# Shaping a minibinder against a DUF2507 protein

The target is a DUF2507 domain-containing protein from Bacillaceae, or possibly one domain of it: MHWNVFRNRQKPQEYFYNSVENNQIITLLKRAGREPYRKRGFVLESSNNQKSGEMEAVPLFGYELMRDILLPEILGKHTTDILYWGGKSLARRFPLVSLEETEAFFLEAGWGKLSLADDKKDEQIFILSGPFVERRLSLKTDISFKMEAGFLAEQVQSKKKAVTEAAEEIHKRSKTVKFIVRTDPKDKIE

The starting design is a 65-residue minibinder: MSEEREELRREAVRAYEEMRRNARNIPDEILAEFLRWGVENIDDTPESIVRQLIERVEEVLERRR

Co-folded model of the target and the binder:
Amino acid sequence: MHWNVFRNRQKPQEYFYNSVENNQIITLLKRAGREPYRKRGFVLESSNNQKSGEMEAVPLFGYELMRDILLPEILGKHTTDILYWGGKSLARRFPLVSLEETEAFFLEAGWGKLSLADDKKDEQIFILSGPFVERRLSLKTDISFKMEAGFLAEQVQSKKKAVTEAAEEIHKRSKTVKFIVRTDPKDKIE
Amino acid sequence: MSEEREELRREAVRAYEEMRRNARNIPDEILAEFLRWGVENIDDTPESIVRQLIERVEEVLERRR
């Protein structure tokens, strides 16, 4: 258990960042044409669930278990390629208009704090940081940020109308992840 | 649509149906849903991703013999 060590260092308030952001998630889902209440069909049957009407949170270990351990086990040796595609698919389901919306989505999805470090004609550089990123980077297992990379590639592609791909660079000293998002302006998309 | 892409789609549908028939737990259902998602968006899903998902289904089912 390396998971037990991390559990003792994480406080619940790190999961309860901002109740206003819970409303922002609902707004983003409605913009994407998603019905958030379908997920809560089972919650309604368990009305004694204390989470009804409150900001929902997941213990950080539970999130890491699902994302960094179980999901790779389900997907097998092609996990990183499949997650890159999965990130692009999520972006098509959640078309975001502004950088502010993308930054909010990253926080609400538990992916981390996203910032735009450089914005050139055919290249954007994003930096991902925050306590969740630092914890994932401290794991000894192979961890992936391909889902985030695919999401960013598709979001930028939608704006540029040309083929866009992304790569990530892990920067352990600064405990951040750099996403290099590049568009080929000659490979247009209608 | 190319004949090769249509054959891949049919192969993916067969793999999806086999995974559904043999699903024993939530991870199996999740894997099936990834494949269904790829098939429903076949025009936006690289052939390599579809083949990788099919291969993974075959690996999971083979381990249960």

The site on the target is mostly helical. It offers hydrophobic side chains, including Leu70, Leu71, Ile74, Leu75, Ile82, Trp85 and Leu90, alongside the polar or charged Lys77, His78, Asp81, Ser89, Arg92 and Arg93.

All structures and binding effects here are model predictions, so experiments might show something different. Every mutation is in the binder, and each design is built from the best design so far and compared with it.

## The two ends of the site

Do asparagine 41 to aspartate and glutamate 55 to leucine bring stronger binding than the starting design offers? Yes, predicted binding is far stronger. The starting design has no reliable placement on the target, whereas this one docks with Asp41, in the binder's second helix, forming salt bridges to target Arg92 and Arg93. Leu55, in the third helix, makes no consistent contact. Charge pairing is the likely explanation, though this design does not separate the mutations. Both are carried forward.

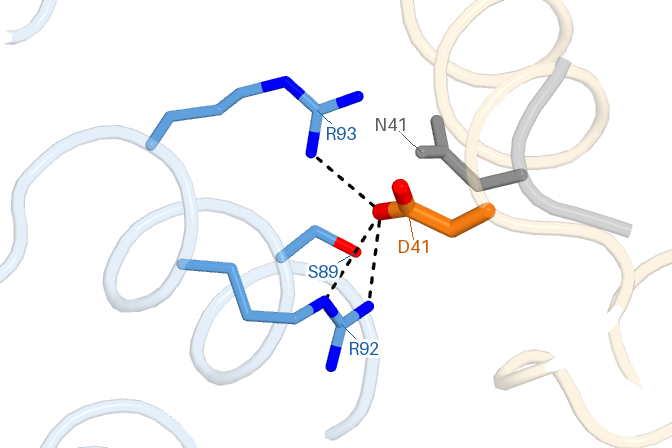
Asparagine 41 to aspartate is shown with the old side chain in gray, the new one in orange, and target Ser89, Arg92 and Arg93 in blue. These views use one predicted model apiece and draw its polar contacts as dashes; the discussion ignores those that don't recur across predictions.

Do leucine 31 to methionine and aspartate 44 to alanine make a better or a worse binder? A far worse one is predicted, and both are dropped. Binder Leu31 only grazes target Ile74 and Leu75, and binder Asp44 only brushes target Arg92, yet the variant has no dependable binding position. Such light contacts do not explain the loss.

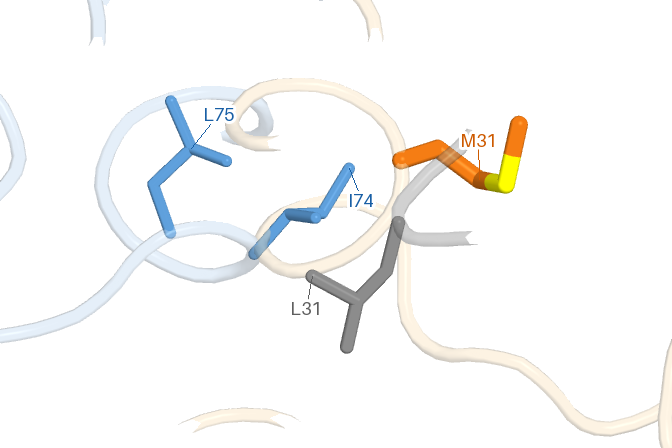
Leucine 31 to methionine is overlaid on the earlier pose beside target Ile74 and Leu75.

## The hydrophobic face

Should you prioritize isoleucine 49 to valine with leucine 53 to tyrosine? No, predicted binding falls sharply. From the binder's third helix, Ile49 and Leu53 both rest against target Ile82 and Trp85, with Ile49 also reaching target Asp81. After the mutations, no convincing complex forms. The shorter valine may leave a gap, or the bulkier, more polar tyrosine may crowd the surface.

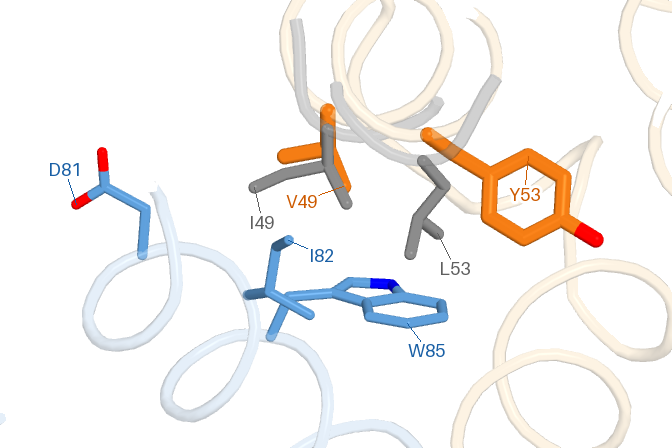
Isoleucine 49 to valine and leucine 53 to tyrosine are overlaid on the earlier pose near target Asp81, Ile82 and Trp85.

Do phenylalanine 34 to methionine and arginine 56 to aspartate make the binder less effective? Yes, far less in the prediction, which no longer places it reliably. Binder Phe34 nestles among target Leu71, Leu75 and Ile82. Binder Arg56 hydrogen-bonds to the target backbone at Glu73 and Ile74 and lies against target Leu75 and Gly76. Flexible methionine may replace the ring poorly, while aspartate cannot donate hydrogen bonds as arginine does.

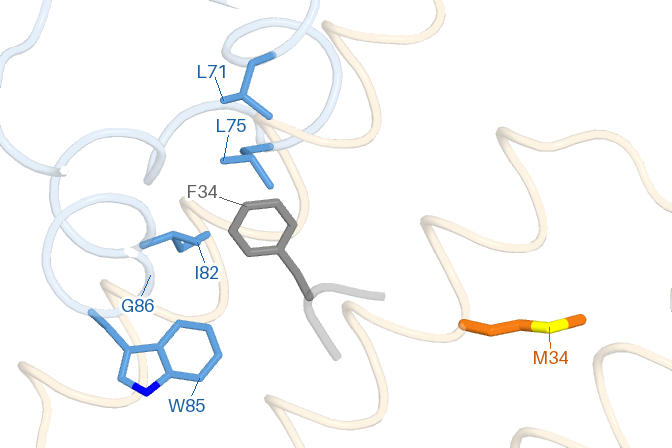
Phenylalanine 34 to methionine is overlaid on the earlier pose among target Leu71, Leu75, Ile82 and Trp85.

Is tryptophan 37 to phenylalanine with threonine 45 to isoleucine affinity-enhancing, affinity-reducing or neutral? It is computed to be strongly affinity-reducing, and the docking becomes uncertain. Binder Trp37 spreads across target Trp85, Ser89, Leu90 and Arg93, while Thr45, in a binder loop, both touches and hydrogen-bonds to target Trp85. Phenylalanine covers less area and isoleucine lacks a hydroxyl, so either could be responsible.

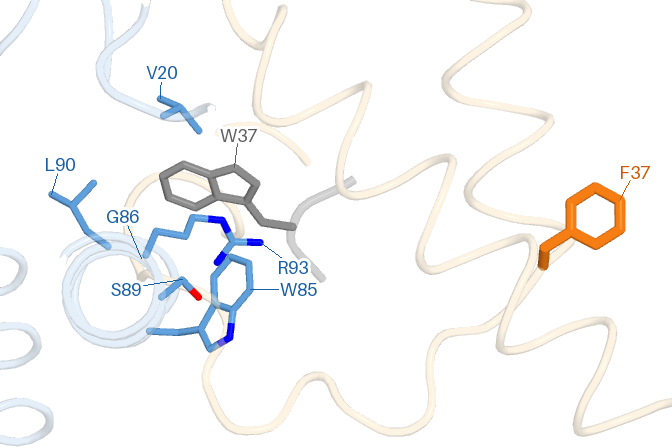
Tryptophan 37 to phenylalanine is overlaid on the earlier pose near target Trp85, Ser89, Leu90 and Arg93.

Do leucine 31 to isoleucine and phenylalanine 34 to isoleucine strengthen binding? No, modelled binding weakens greatly. The original side chains face target Leu71, Ile74, Leu75 and Ile82 between them, and the variant finds no clear position there. Isoleucine is also hydrophobic but branches close to the backbone, which suggests that shape matters on this patch.

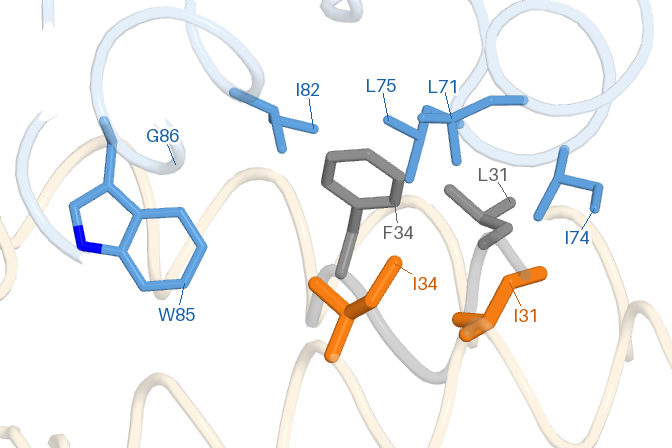
Phenylalanine 34 to isoleucine and leucine 31 to isoleucine appear with target Leu71, Ile74, Leu75 and Ile82.

Would you expect a better or a worse binder from phenylalanine 34 to tryptophan with leucine 53 to tyrosine? The prediction is far worse, with no settled arrangement on the target. Binder Phe34 and Leu53 approach target Ile82 from different helices, so enlarging both may overfill the space. Tyr53 also appears in an earlier losing design, so the tryptophan cannot be singled out.

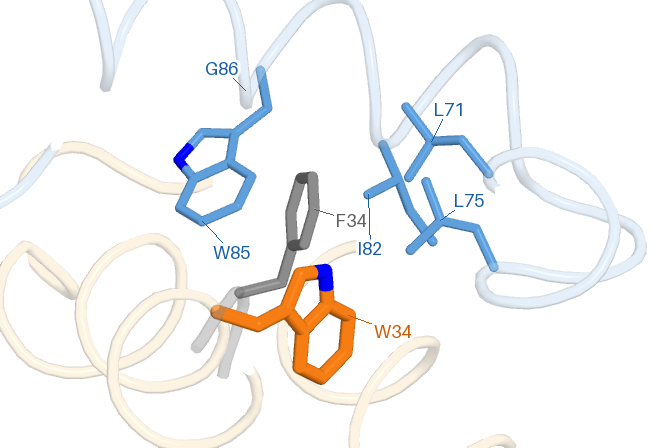
Phenylalanine 34 to tryptophan is overlaid on the earlier pose among target Leu71, Leu75, Ile82 and Trp85.

## The flanks at target His78 and Arg93

Does leucine 31 to alanine with glutamine 52 to glutamate deserve priority? No, expected binding drops steeply, and the complex is no longer well defined. Binder Gln52 leans on target His78, and a negative charge there might be repelled by target Asp81 nearby. Alanine may also forfeit the light touch of binder Leu31 on target Ile74 and Leu75.

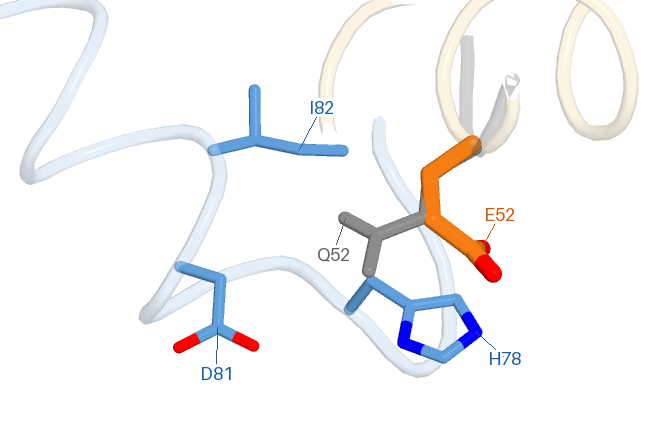
Glutamine 52 to glutamate is overlaid on the earlier pose beside target His78, Asp81 and Ile82.

Do glutamate 33 to leucine and aspartate 41 to isoleucine leave the binder less effective? Yes, it is predicted to be far less effective, with no trustworthy placement. Binder Glu33 has no lasting target contact to lose, but Asp41 pairs with target Arg92 and Arg93. Uncharged isoleucine cannot form salt bridges, which makes it the likelier cause.

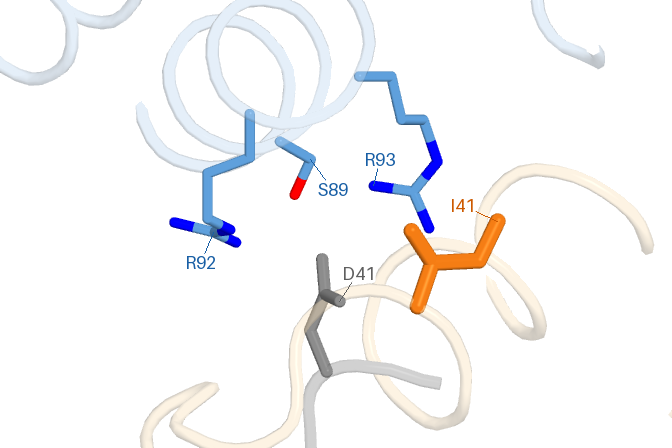
Aspartate 41 to isoleucine is overlaid on the earlier pose near target Ser89, Arg92 and Arg93.

How would you classify the effect on affinity of valine 39 to isoleucine with arginine 56 to leucine? It is strongly enhancing in the prediction, and this becomes the best design so far. Binder Leu56 gives up arginine's hydrogen bonds to the target backbone and settles against target Leu75 and His78. The binder shifts, bringing its Pro27 onto target Leu70, its Leu31 onto target Ile74 and its Phe34 onto target Trp85. A compact hydrophobic side chain may let the whole face seat better. Binder position 39 makes no consistent target contact before or after, though it could help indirectly.

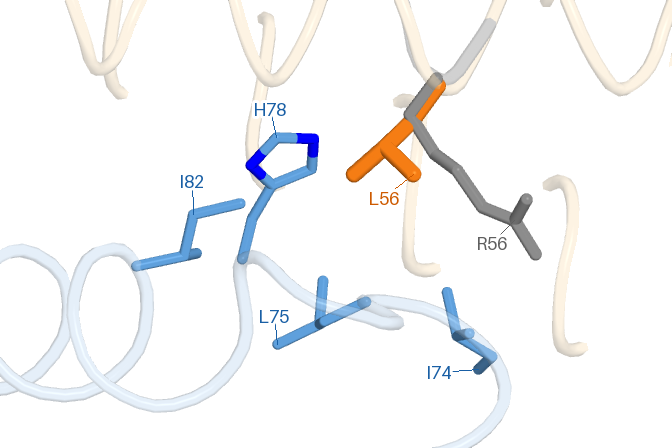
Arginine 56 to leucine is shown near target Ile74, Leu75, His78 and Ile82, with the old binder overlaid on the new pose.

Do tryptophan 37 to glutamate and glutamate 40 to glutamine bring stronger binding? No, computed binding is much weaker, and no clear docking emerges. Glutamate probably cannot replace the broad ring of binder Trp37 against target Trp85 and Leu90. Glutamine, meanwhile, removes the charge that pairs binder Glu40 with target Arg93.

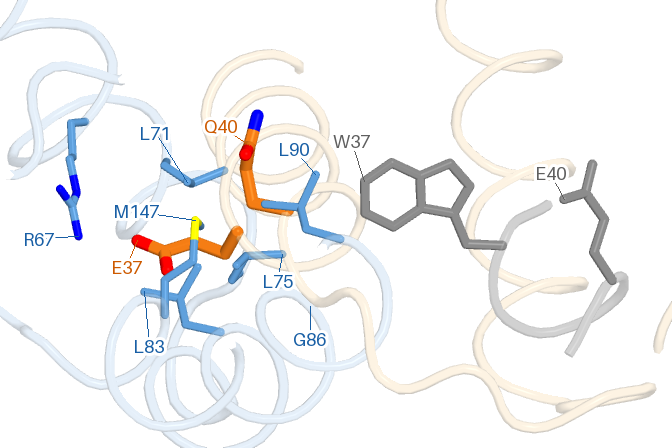
Tryptophan 37 to glutamate and glutamate 40 to glutamine are overlaid on the earlier pose, with target residues including Leu71, Gly86 and Leu90.

## Along the binder's second helix

Is the binder better or worse with isoleucine 30 to phenylalanine and aspartate 44 to alanine? It is modelled as far worse. Binder Phe30 keeps isoleucine's contact with target Ile74 and adds target Met66 as the binder shifts, while binder Ala44 skims target Arg92 much as aspartate does. The contacts leave the loss unexplained. Both designs containing Ala44 fare badly, but neither isolates it.

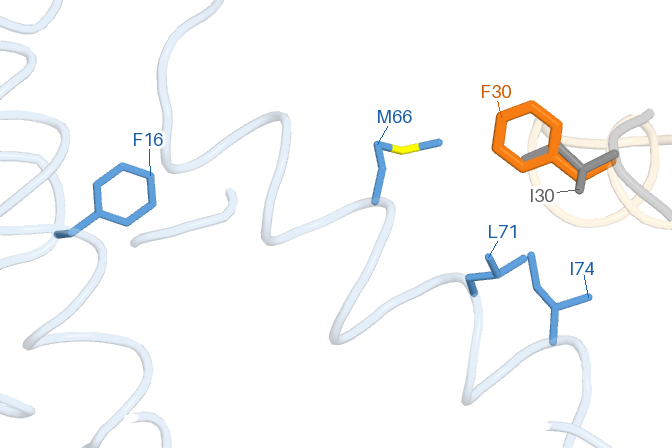
Isoleucine 30 to phenylalanine appears with target Phe16, Met66, Leu71 and Ile74.

Should glycine 38 to alanine with leucine 55 to glutamate be high on your list to make? Yes, predicted binding rises, and both mutations are carried forward. Binder Gly38 hardly reaches target Trp85, whereas alanine's methyl group sits against it, and alanine also generally favors a helix. Binder position 55 returns to its starting glutamate, lightly touching target Lys77 as well as the His78 that leucine brushes. Either closer packing or a better-suited surface charge could contribute.

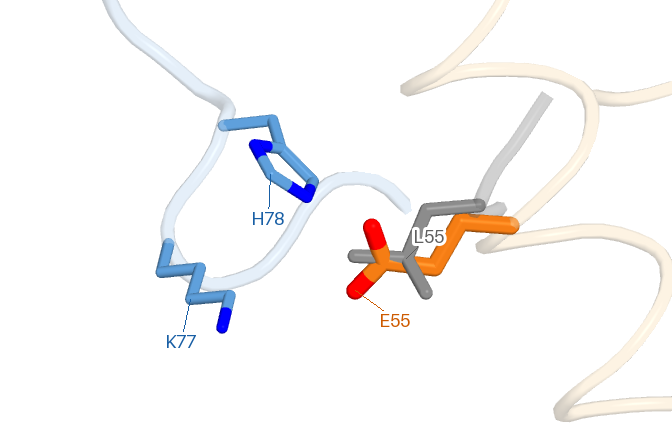
Leucine 55 to glutamate is shown beside target Lys77 and His78.

Do glutamate 40 to glutamine and aspartate 41 to asparagine make binding less effective? Yes, far less, according to the prediction. The amides resemble the acids in size, but the salt bridges to target Arg92 and Arg93 vanish, and neither new residue holds a contact. The binder shifts, so that its Pro27 leaves target Leu70, its Phe34 leaves target Trp85, and its Thr45 loses the hydrogen bond to that ring. The charges appear to keep the wider interface aligned.

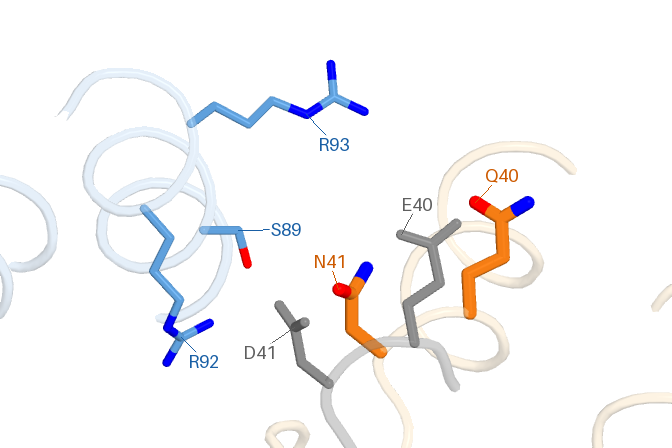
Aspartate 41 to asparagine and glutamate 40 to glutamine appear with target Ser89, Arg92 and Arg93.

Do phenylalanine 34 to alanine and glutamate 55 to arginine enhance affinity, reduce it or leave it alone? They reduce predicted affinity. Binder Phe34 engages target Leu71, Leu75, Ile82 and Trp85, whereas alanine only grazes the last of these. Binder Arg55 loses glutamate's faint contacts with target Lys77 and His78. The vacated hydrophobic space seems the likelier cost.

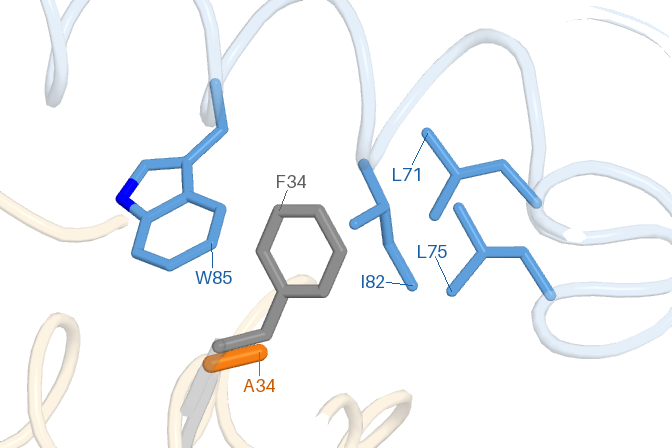
Phenylalanine 34 to alanine is shown among target Leu71, Leu75, Ile82 and Trp85.

Do glutamate 40 to tyrosine and threonine 45 to leucine give stronger binding than the best design so far? No, expected binding is far weaker, and the binder's position becomes unclear. Tyrosine lacks the charge to pair with target Arg93, and leucine's side chain cannot hydrogen-bond to target Trp85. Added bulk apparently does not compensate.

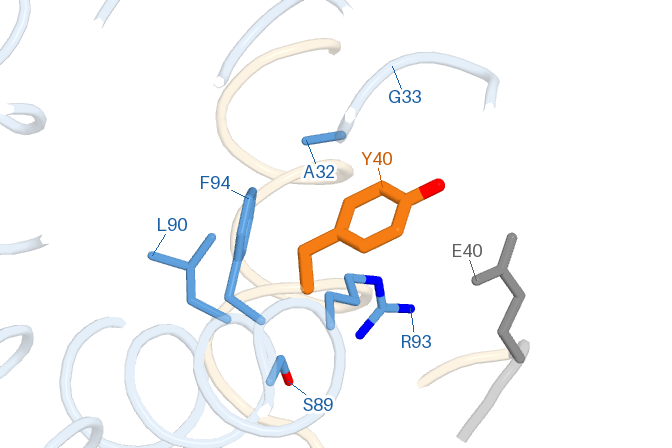
Glutamate 40 to tyrosine is overlaid on the earlier pose near target Ser89, Leu90, Arg93 and Phe94.

Do proline 27 to isoleucine and aspartate 41 to glutamine yield a better or a worse binder? A worse one is predicted. Binder Ile27 meets target Leu70 and Ile74 just as proline does, while binder Gln41 replaces the salt bridges with hydrogen bonds to target Ser89 and Arg92. Binder Trp37 gains target Gly86, but it and binder Glu40 both lose target Arg93, and binder Phe34 loses target Trp85. Neutral hydrogen bonds seem an incomplete substitute for charge pairing.

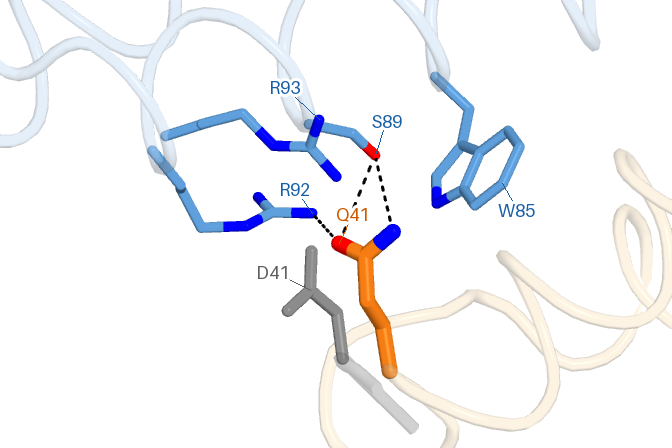
Aspartate 41 to glutamine appears with target Trp85, Ser89, Arg92 and Arg93.

## The whole interface

The best design overall has this sequence: MSEEREELRREAVRAYEEMRRNARNIPDEILAEFLRWAIEDIDDTPESIVRQLIELVEEVLERRR

It carries glycine 38 to alanine, valine 39 to isoleucine, asparagine 41 to aspartate and arginine 56 to leucine. It is predicted to bind far better than the starting design, through a confidently modelled interface.

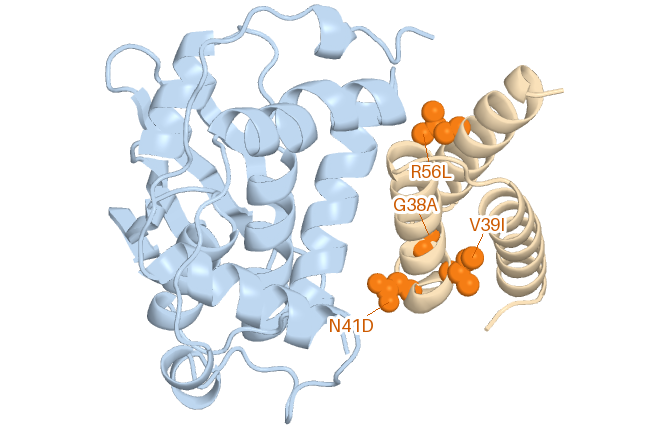
The final complex is shown with the target in pale blue, the binder in pale orange, and side chains that differ from the start as orange spheres.

The predictions favor a closely fitted hydrophobic face on the binder. Its Phe34, Trp37, Ala38, Ile49 and Leu53 surround target Trp85, and its Thr45 adds a hydrogen bond. Binder Pro27, Ile30 and Leu31 cover the patch at target Leu70 and Ile74, while binder Gln52 and Leu56 meet target His78. Beside this face, the predictions favor acidic side chains at binder positions 40 and 41, opposite target Arg92 and Arg93.

Because the mutations come in pairs, preferences at single positions remain inferences. With that caution, the predictions argue against neutralizing those acids, replacing the binder's Asp44 or Thr45, or reshaping its side chains at 34, 37, 49 and 53, even with other hydrophobic residues.